The binder covered a surface of an Ish1 domain-containing protein from Micrococcales made of loops, a short strand and one side of a helix, with aromatic side chains and backbone groups both within reach.

Target sequence: MAPKIHTPVKGFTGTVAGVTFADGTGETDDEGAIAYFERHGYTIDDEPPAFPDGEPTDAWKVAQLKAYAAAHGIDLGSASNKDEIVKGITDAKAPPA

Starting design, an 82-residue minibinder: SLSKRERRRRWRRIKRKLRRAIKRLAKKMSKRDARVFKRVARRALRLAPTPVDALLAVQKSGKVPQKHLNAFHQAVVDAQMD

Folding the sequences together gives this model.
Amino acid sequence: MAPKIHTPVKGFTGTVAGVTFADGTGETDDEGAIAYFERHGYTIDDEPPAFPDGEPTDAWKVAQLKAYAAAHGIDLGSASNKDEIVKGITDAKAPPA
Amino acid sequence: SLSKRERRRRWRRIKRKLRRAIKRLAKKMSKRDARVFKRVARRALRLAPTPVDALLAVQKSGKVPQKHLNAFHQAVVDAQMD
């Protein structure tokens, strides 16, 4: 997972050191670019994203599914395995019948 | 990492490039935007100790539209990479 990079000013859109930024955020794992950003006041997020973009699938890891549920306010109750967690997310997002 | 003296010498060189860039960018702006941009950006270069502080000062003024701030930011990057 490539770390997120934040520009020192808000809202920048453009290309710096081969990295494309949108609304002040870009991503790279290129060590040379990261060294440039660290020297020039950019903020580097060292933690990987808690979960992938898009909707949850059973291909996600349990930790990723739990992070998604927490970010979306979904109470998983006592669900502990992947199948239970995926079902809990799906049920919480289903429209009322 | 660079010494304090080397960082100051590099910043002076960058400022010369940015003064020229401010003139070129202003020619692509409306007369009102150009006047405000030149005033704000030149003051930021005079007072700020680093390129980042200059960018922040221009943004914090609240007087420069985002499109011109983006252009100034890109000019700073270009000056740093030369």
């Amino acid at each position: 997972m490539a770390p997120k990079i934040h520009t020192p000013v808000k809202g920048f859109t453009g290309t710096v050191a081969g990295v494309t930024f949108a609304d002040g955020t870009g991503e790279t794992d290129d060590e040379g670019a990261i060294a440039y950003f660290e020297r020039h006041g950019y903020t580097i997020d060292d933690e990987p994203p808690a979960f992938p973009d898009g909707e949850p699938t059973d291909a996600w890891k349990v930790a990723q599914l739990k992070a998604y549920a927490a970010a979306h306010g979904i109470d998983l109750g006592s669900a502990s395995n992947k199948d239970e967690i995926v079902k809990g997310i799906t049920d919480a997002k289903a429209p009322p019948a | 990492s660079l010494s304090k003296r080397e960082r100051r010498r590099r910043w002076r060189r960058i400022k010369r490039k940015l003064r020229r860039a401010i003139k070129r960018l202003a020619k692509k702006m409306s007369k009102r935007d150009a006047r405000v941009f030149k005033r704000v950006a030149r003051r930021a270069l005079r007072l700020a100790p680093t390129p980042v502080d200059a960018l922040l000062a221009v943004q914090k003024s609240g007087k420069v539209p985002q499109k011109h701030l983006n252009a100034f930011h890109q000019a700073v990057v270009d000056a740093q990479m030369d």

The binder's helix 3 lay against the target loop holding P8, V9 and K10. Helix 4 ran from target G11 and F12, along the strand at T15 and V16, to target Y36, H40 and Y42. All structures and effects on binding described here were computed, not measured.

## Trial 1

R32K+Q80R ranked lower than the starting design. Binder Q80 had hydrogen-bonded to target Y36 and rested against H40, whereas binder R32, in helix 2, had no lasting contact. The variant could not be placed reliably on the target, so neither its contacts nor the responsible mutation could be identified.

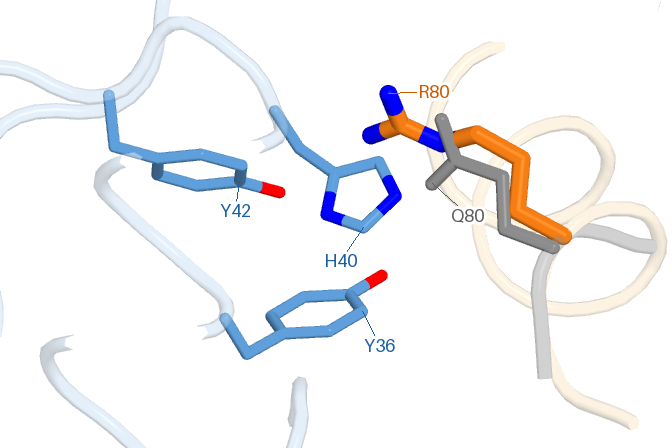
Q80R near target Y36, H40 and Y42, with the old side chain in gray, the new one in orange and target residues in blue. The close-ups each come from a single predicted structure, whose polar contacts are dashed; only those that persist from model to model count as bonds in the text.

## Trial 2

V77E gave a large predicted gain and became the running best. In the middle of the helix 4 interface, valine had touched only target V16. Glutamate kept that contact, reached target Y36 and Y42, and hydrogen-bonded to both, while binder Q80 gave up its bond to Y36. Tyrosine hydroxyls are good donors to a carboxylate, so the gain probably came from supplying an acceptor on a stem long enough to reach them.

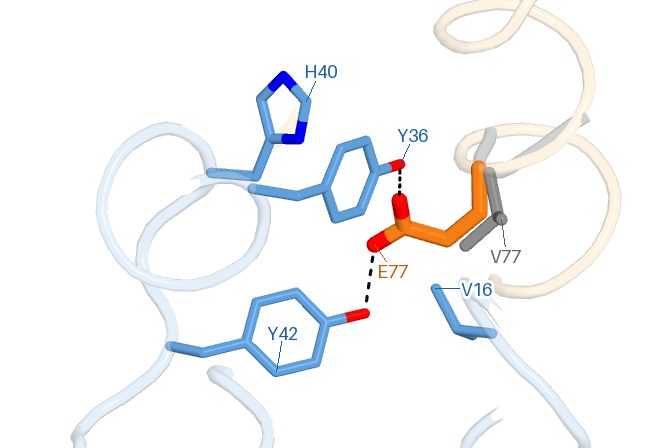
V77E with target V16, Y36, H40 and Y42.

## Trial 3

With L55A+L56I, the modelled interaction got weaker. Binder position 55 only grazed target V9, as leucine or alanine. Isoleucine 56 lay against target P8 instead of V9, and binder H73 also picked up P8. Poorer coverage of V9 by helix 3 was a possible cause, but the mutations were not separated.

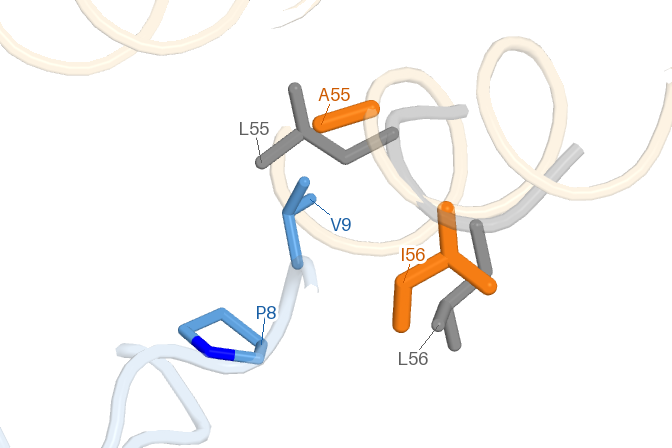
L55A and L56I beside target P8 and V9.

## Trial 4

Q59P decreased predicted affinity. The binder's glutamine had lain across target V9 and K10 and hydrogen-bonded to the K10 backbone, and proline kept only the V9 contact. Binder Q66 also stopped packing against target G11. New contacts from binder L56 to target P8 and from N70 to the T13 backbone did not compensate. Proline cannot donate a hydrogen bond and may also have strained helix 3.

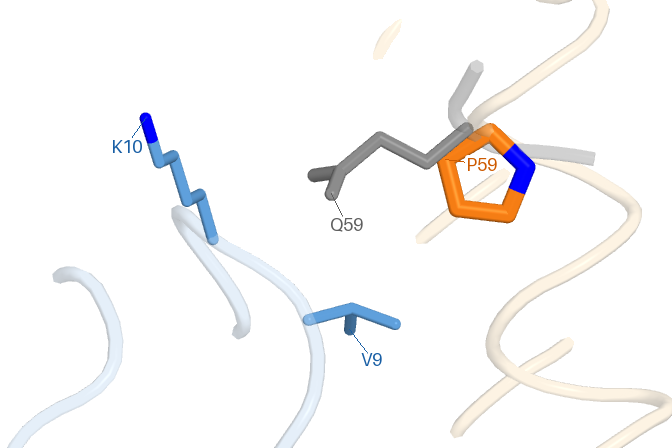
Q59P beside target V9 and K10.

## Trial 5

H73P+Q80R was far inferior by the score, and its pose was uncertain. Binder H73 had nestled among target T7, V9 and F12 and hydrogen-bonded to Y42, while Q80 had only leaned on H40. Losing that ring and putting proline inside helix 4 was the likelier cause, although the arginine could not be ruled out.

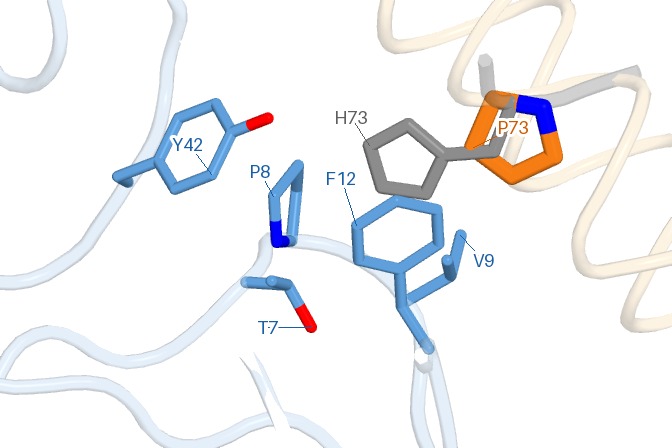
H73P laid onto the earlier design's pose, with target T7, P8, V9, F12 and Y42.

## Trial 6

Q74S left the ranking about unchanged. Glutamine had hydrogen-bonded to the backbone of target T15, but the shorter serine merely brushed F12. Binder H73 lost target V9, while N70 gained packing and a backbone hydrogen bond at target T13. Either the T15 bond was worth little or the new contacts offset its loss.

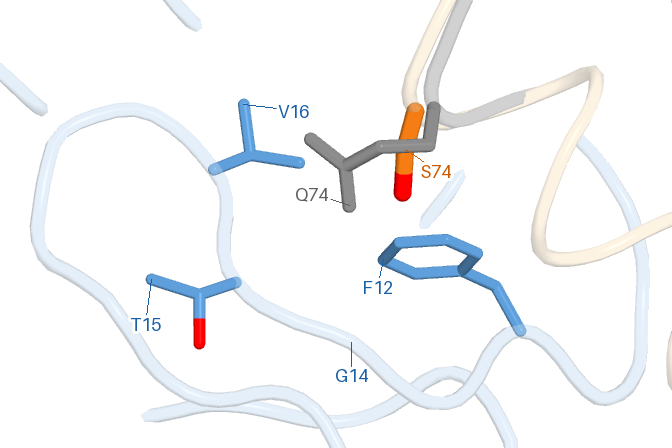
Q74S with target F12, G14, T15 and V16.

## Trial 7

L56Y+M81E brought a predicted loss. The binder's tyrosine covered target P8 as well as the V9 that leucine had touched. At the end of helix 4, methionine had rested on target Y36, and glutamate found no lasting partner. Either an awkward fit of the larger ring or the lost methionine contact could have been responsible.

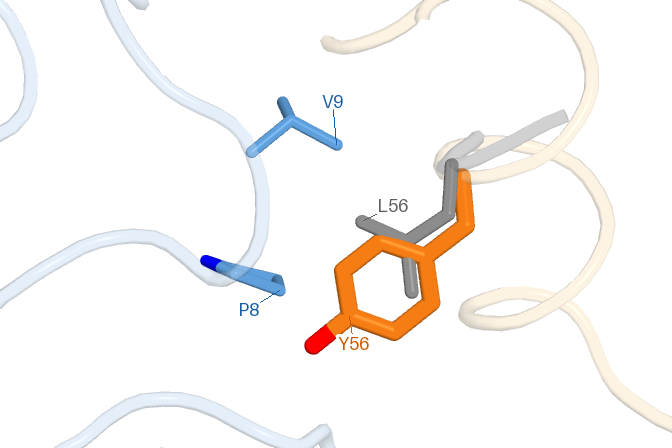
L56Y beside target P8 and V9.

## Trial 8

The modelled interaction got much weaker with Q66K+E77G. Lysine 66 hardly reached target G11, where glutamine had packed and bonded to the backbone. Glycine 77 lost all of glutamate's side-chain contacts, leaving a bond from its own backbone to target Y36. Binder H73 also lost its bond to target Y42, and L56 left V9. Emptying the space by the tyrosines, with a residue that favors helices poorly, probably did most of the damage.

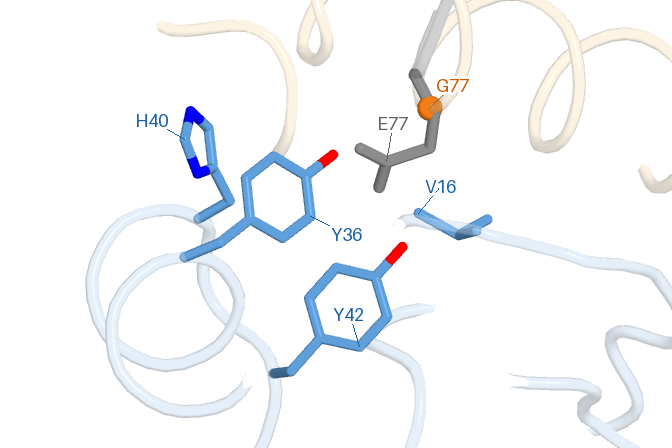
E77G with target V16, Y36, H40 and Y42.

## Trial 9

N70Q ranked lower. The longer binder side chain kept target F12 and added packing and a backbone hydrogen bond at T13. However, binder Q66 lost its hold on target G11 and L56 lost V9, while H73 gained P8. The extra length may have shifted the binder against the loop, costing more nearby than it gained locally.

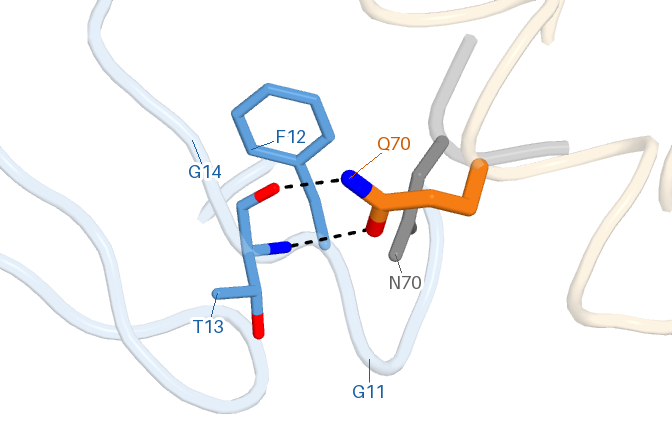
N70Q with target G11, F12, T13 and G14.

## Trial 10

Predicted affinity held about level with Q66K+M81E. Lysine 66 lost glutamine's contact with target G11, and glutamate 81 exchanged methionine's packing on target Y36 for a hydrogen bond to the A17 backbone. Binder N70 bonded to the target T13 backbone, and L56 left V9. Unless the mutations cancelled out, both were tolerable, which pointed to E77G in trial 8 and, less firmly, L56Y in trial 7.

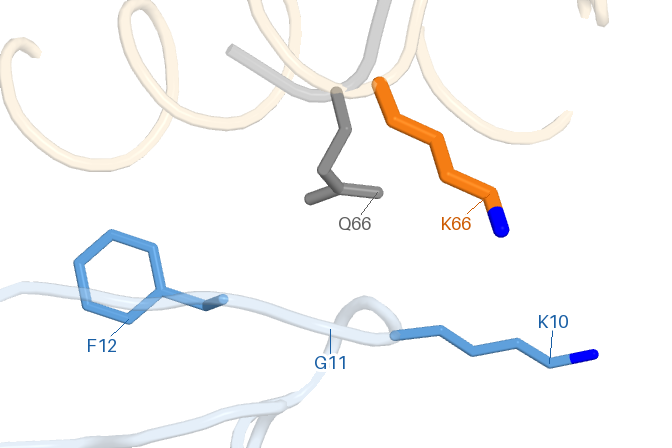
Q66K near target K10, G11 and F12.

## Trial 11

L55I was inferior by the score. Isoleucine packed against target V9, which the binder's leucine had only grazed, so the contacts did not explain the loss. A side chain branched close to the backbone may have suited helix 3 less well.

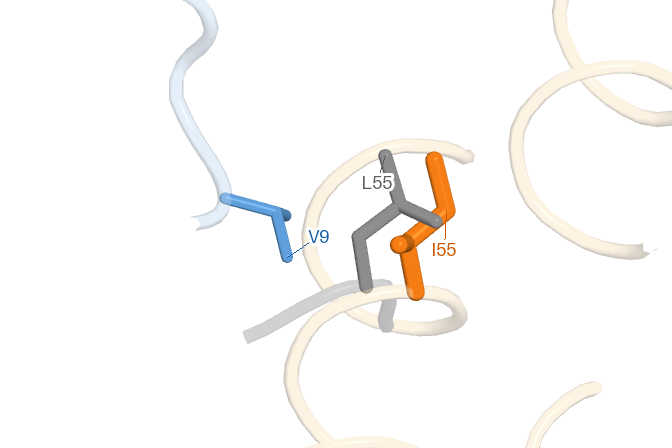
L55I beside target V9.

## Trial 12

L56E made no clear difference to the modelled interaction. Glutamate lay against target V9 as leucine had, presumably through its methylene groups. Binder N70 gained packing and a backbone bond at target T13, and H73 lost V9. Position 56 evidently did not need a wholly hydrophobic residue.

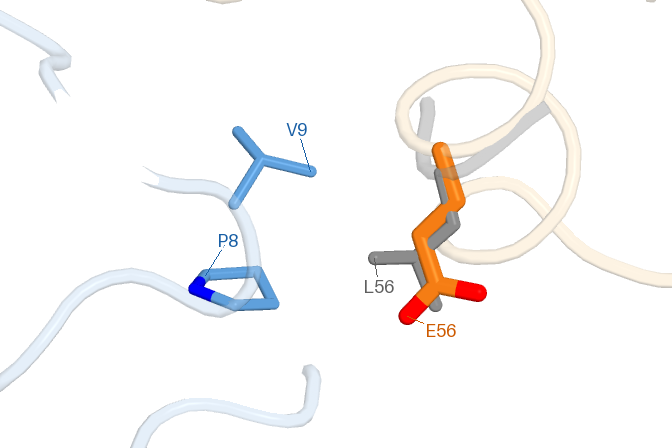
L56E beside target P8 and V9.

## Trial 13

L55Q+E77R produced a large predicted loss, with no dependable placement on the target. Binder L55 had been marginal at target V9, whereas E77 had bridged Y36 and Y42. Arginine is longer, oppositely charged and unable to accept those hydrogen bonds, making it the stronger suspect, though position 55 had also proved sensitive.

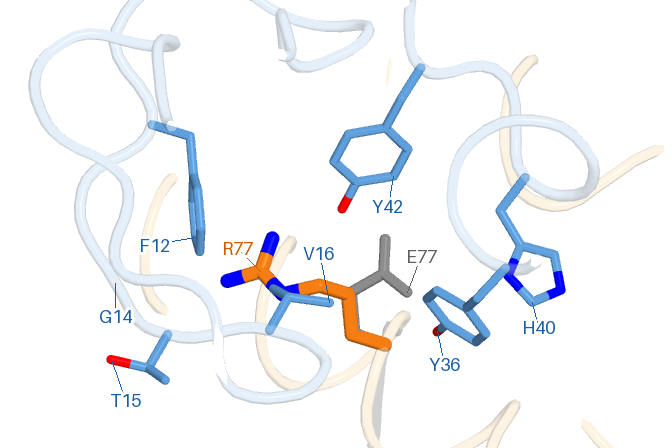
E77R laid onto the earlier design's pose, with target F12, G14, T15, V16, Y36, H40 and Y42.

## Trial 14

V52T+E77W ranked far lower. Threonine 52 kept valine's contact with target P8 and added a hydrogen bond to the H40 backbone. Tryptophan 77 lay against target V16, A17 and Y36, but lost Y42 and both tyrosine hydrogen bonds. Binder Q80 bonded to target Y36 again, and M81 lost its contact there. Although not tested alone, the tryptophan suggested that bulk could not replace the carboxylate.

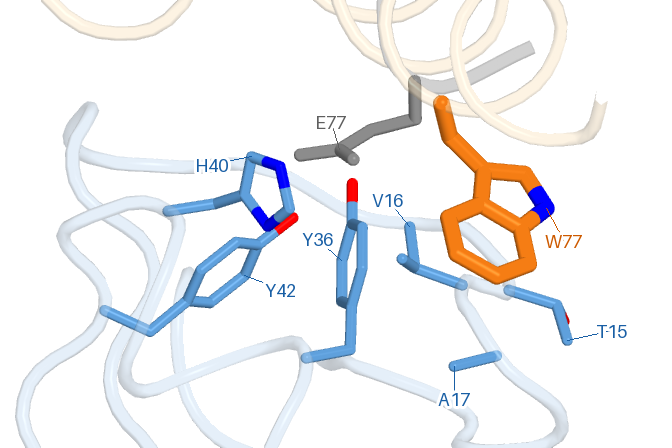
E77W with target T15, V16, A17, Y36, H40 and Y42.

## Trial 15

Predicted affinity decreased sharply with H73A+Q74L, and no reliable complex emerged. The mutations removed the binder's ring from target T7, V9, F12 and Y42, and its amide from the T15 backbone. Since serine had been tolerated at 74, the histidine was probably the greater loss. Alanine suits helices, so this hinted that the side chain itself mattered, beyond any proline distortion in trial 5.

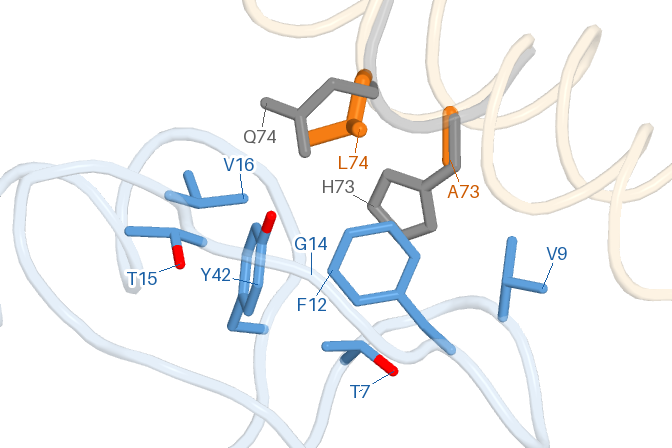
H73A and Q74L with target T7, V9, F12, G14, T15, V16 and Y42.

## Trial 16

V52R weakened the modelled interaction. Arginine kept the binder's contact with target P8 and extended to G41, without gaining a hydrogen bond. Confining a long, charged side chain with no polar partner may have cost more than the added contact returned.

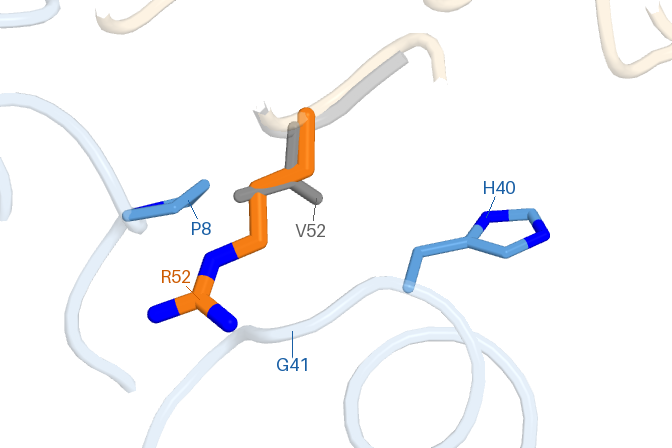
V52R with target P8, H40 and G41.

## Trial 17

Q66V+Q80R was superior by the score and became the running best. Valine 66 lost glutamine's contact with target G11, while arginine 80 lay against target H40 as glutamine had. Binder N70 bonded to the target T13 backbone, and L56 left V9. These contacts did not clearly explain the gain. Unlike in trials 1 and 5, the arginine now accompanied both E77 and H73, which may have held helix 4 in place.

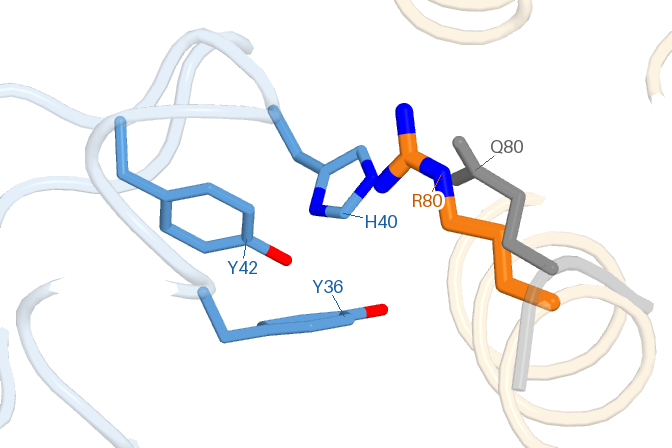
Q80R with target Y36, H40 and Y42.

## Trial 18

I14L+V66Q increased predicted affinity and was carried forward. Binder position 14, in helix 1, had no persistent target contact before or after. The restored glutamine 66 packed against target G11 and hydrogen-bonded to the K10 backbone, while binder L56 regained target V9 and Q59 regained K10. A better seated loop was a plausible cause, though an indirect effect of leucine 14 remained possible.

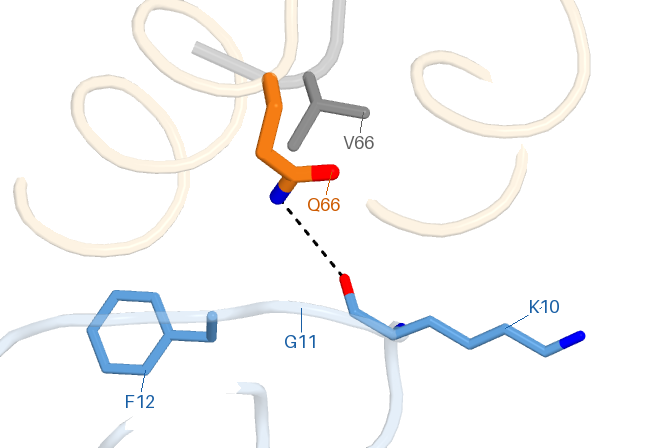
V66Q with target K10, G11 and F12.

## Trial 19

N70E+R80M ranked far below the running best and left the pose unresolved. Binder N70 had rested on target F12, and R80 by now lay against both Y36 and H40. A negative charge near the loop's backbone carbonyls may have been unfavorable, or methionine may have suited the aromatic pair less than arginine. The trial could not distinguish these.

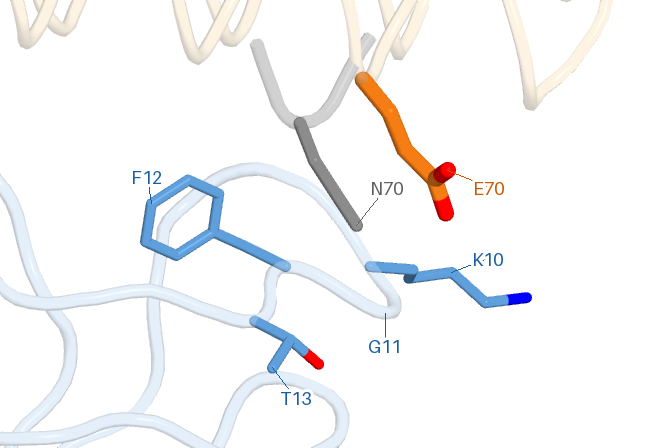
N70E with target K10, G11, F12 and T13.

## What the predictions favored

The best design overall came from trial 18 and differed from the start by I14L+V77E+Q80R. It ranked far higher than the start, and its interface was predicted with confidence.

Final design: SLSKRERRRRWRRLKRKLRRAIKRLAKKMSKRDARVFKRVARRALRLAPTPVDALLAVQKSGKVPQKHLNAFHQAVEDARMD

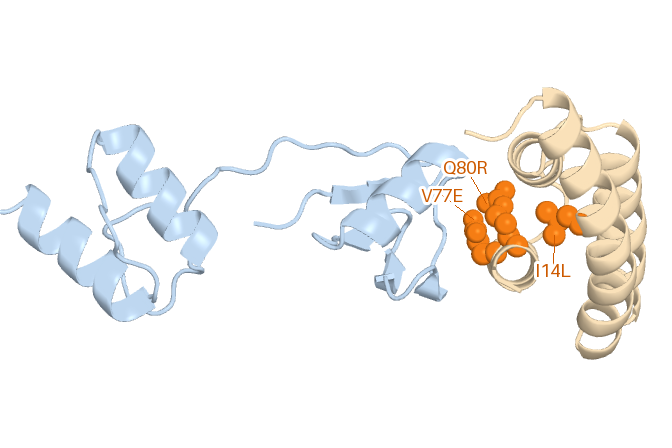
The final complex, with the target in pale blue, the binder in pale orange and side chains that differ from the start as orange spheres.

The predictions most clearly favored glutamate at binder position 77, packing on target V16 and accepting hydrogen bonds from Y36 and Y42. Beside it, they favored histidine at 73, filling the space among target T7, V9 and F12 and also bonding to Y42. Every variant that replaced either residue ranked far lower, although each carried a second mutation.

Along the target loop, the preferred binder residues were a compact valine at 52 against P8, leucine at 55, glutamine at 59 for the K10 backbone and asparagine at 70 against F12. Leucine or glutamate served at 56 against target V9. Binder positions 66, 74 and 81 seemed more forgiving. Arginine at 80, against target Y36 and H40, belonged to the best design, but its benefit was never isolated.

The results argued against proline in the contact helices, against glycine, arginine or tryptophan at binder position 77, and against lengthening a side chain just to add contact. Extra contact at binder positions 52, 55 and 70 accompanied predicted losses, whereas the largest predicted gain came from giving the target's tyrosine hydroxyls a matching partner.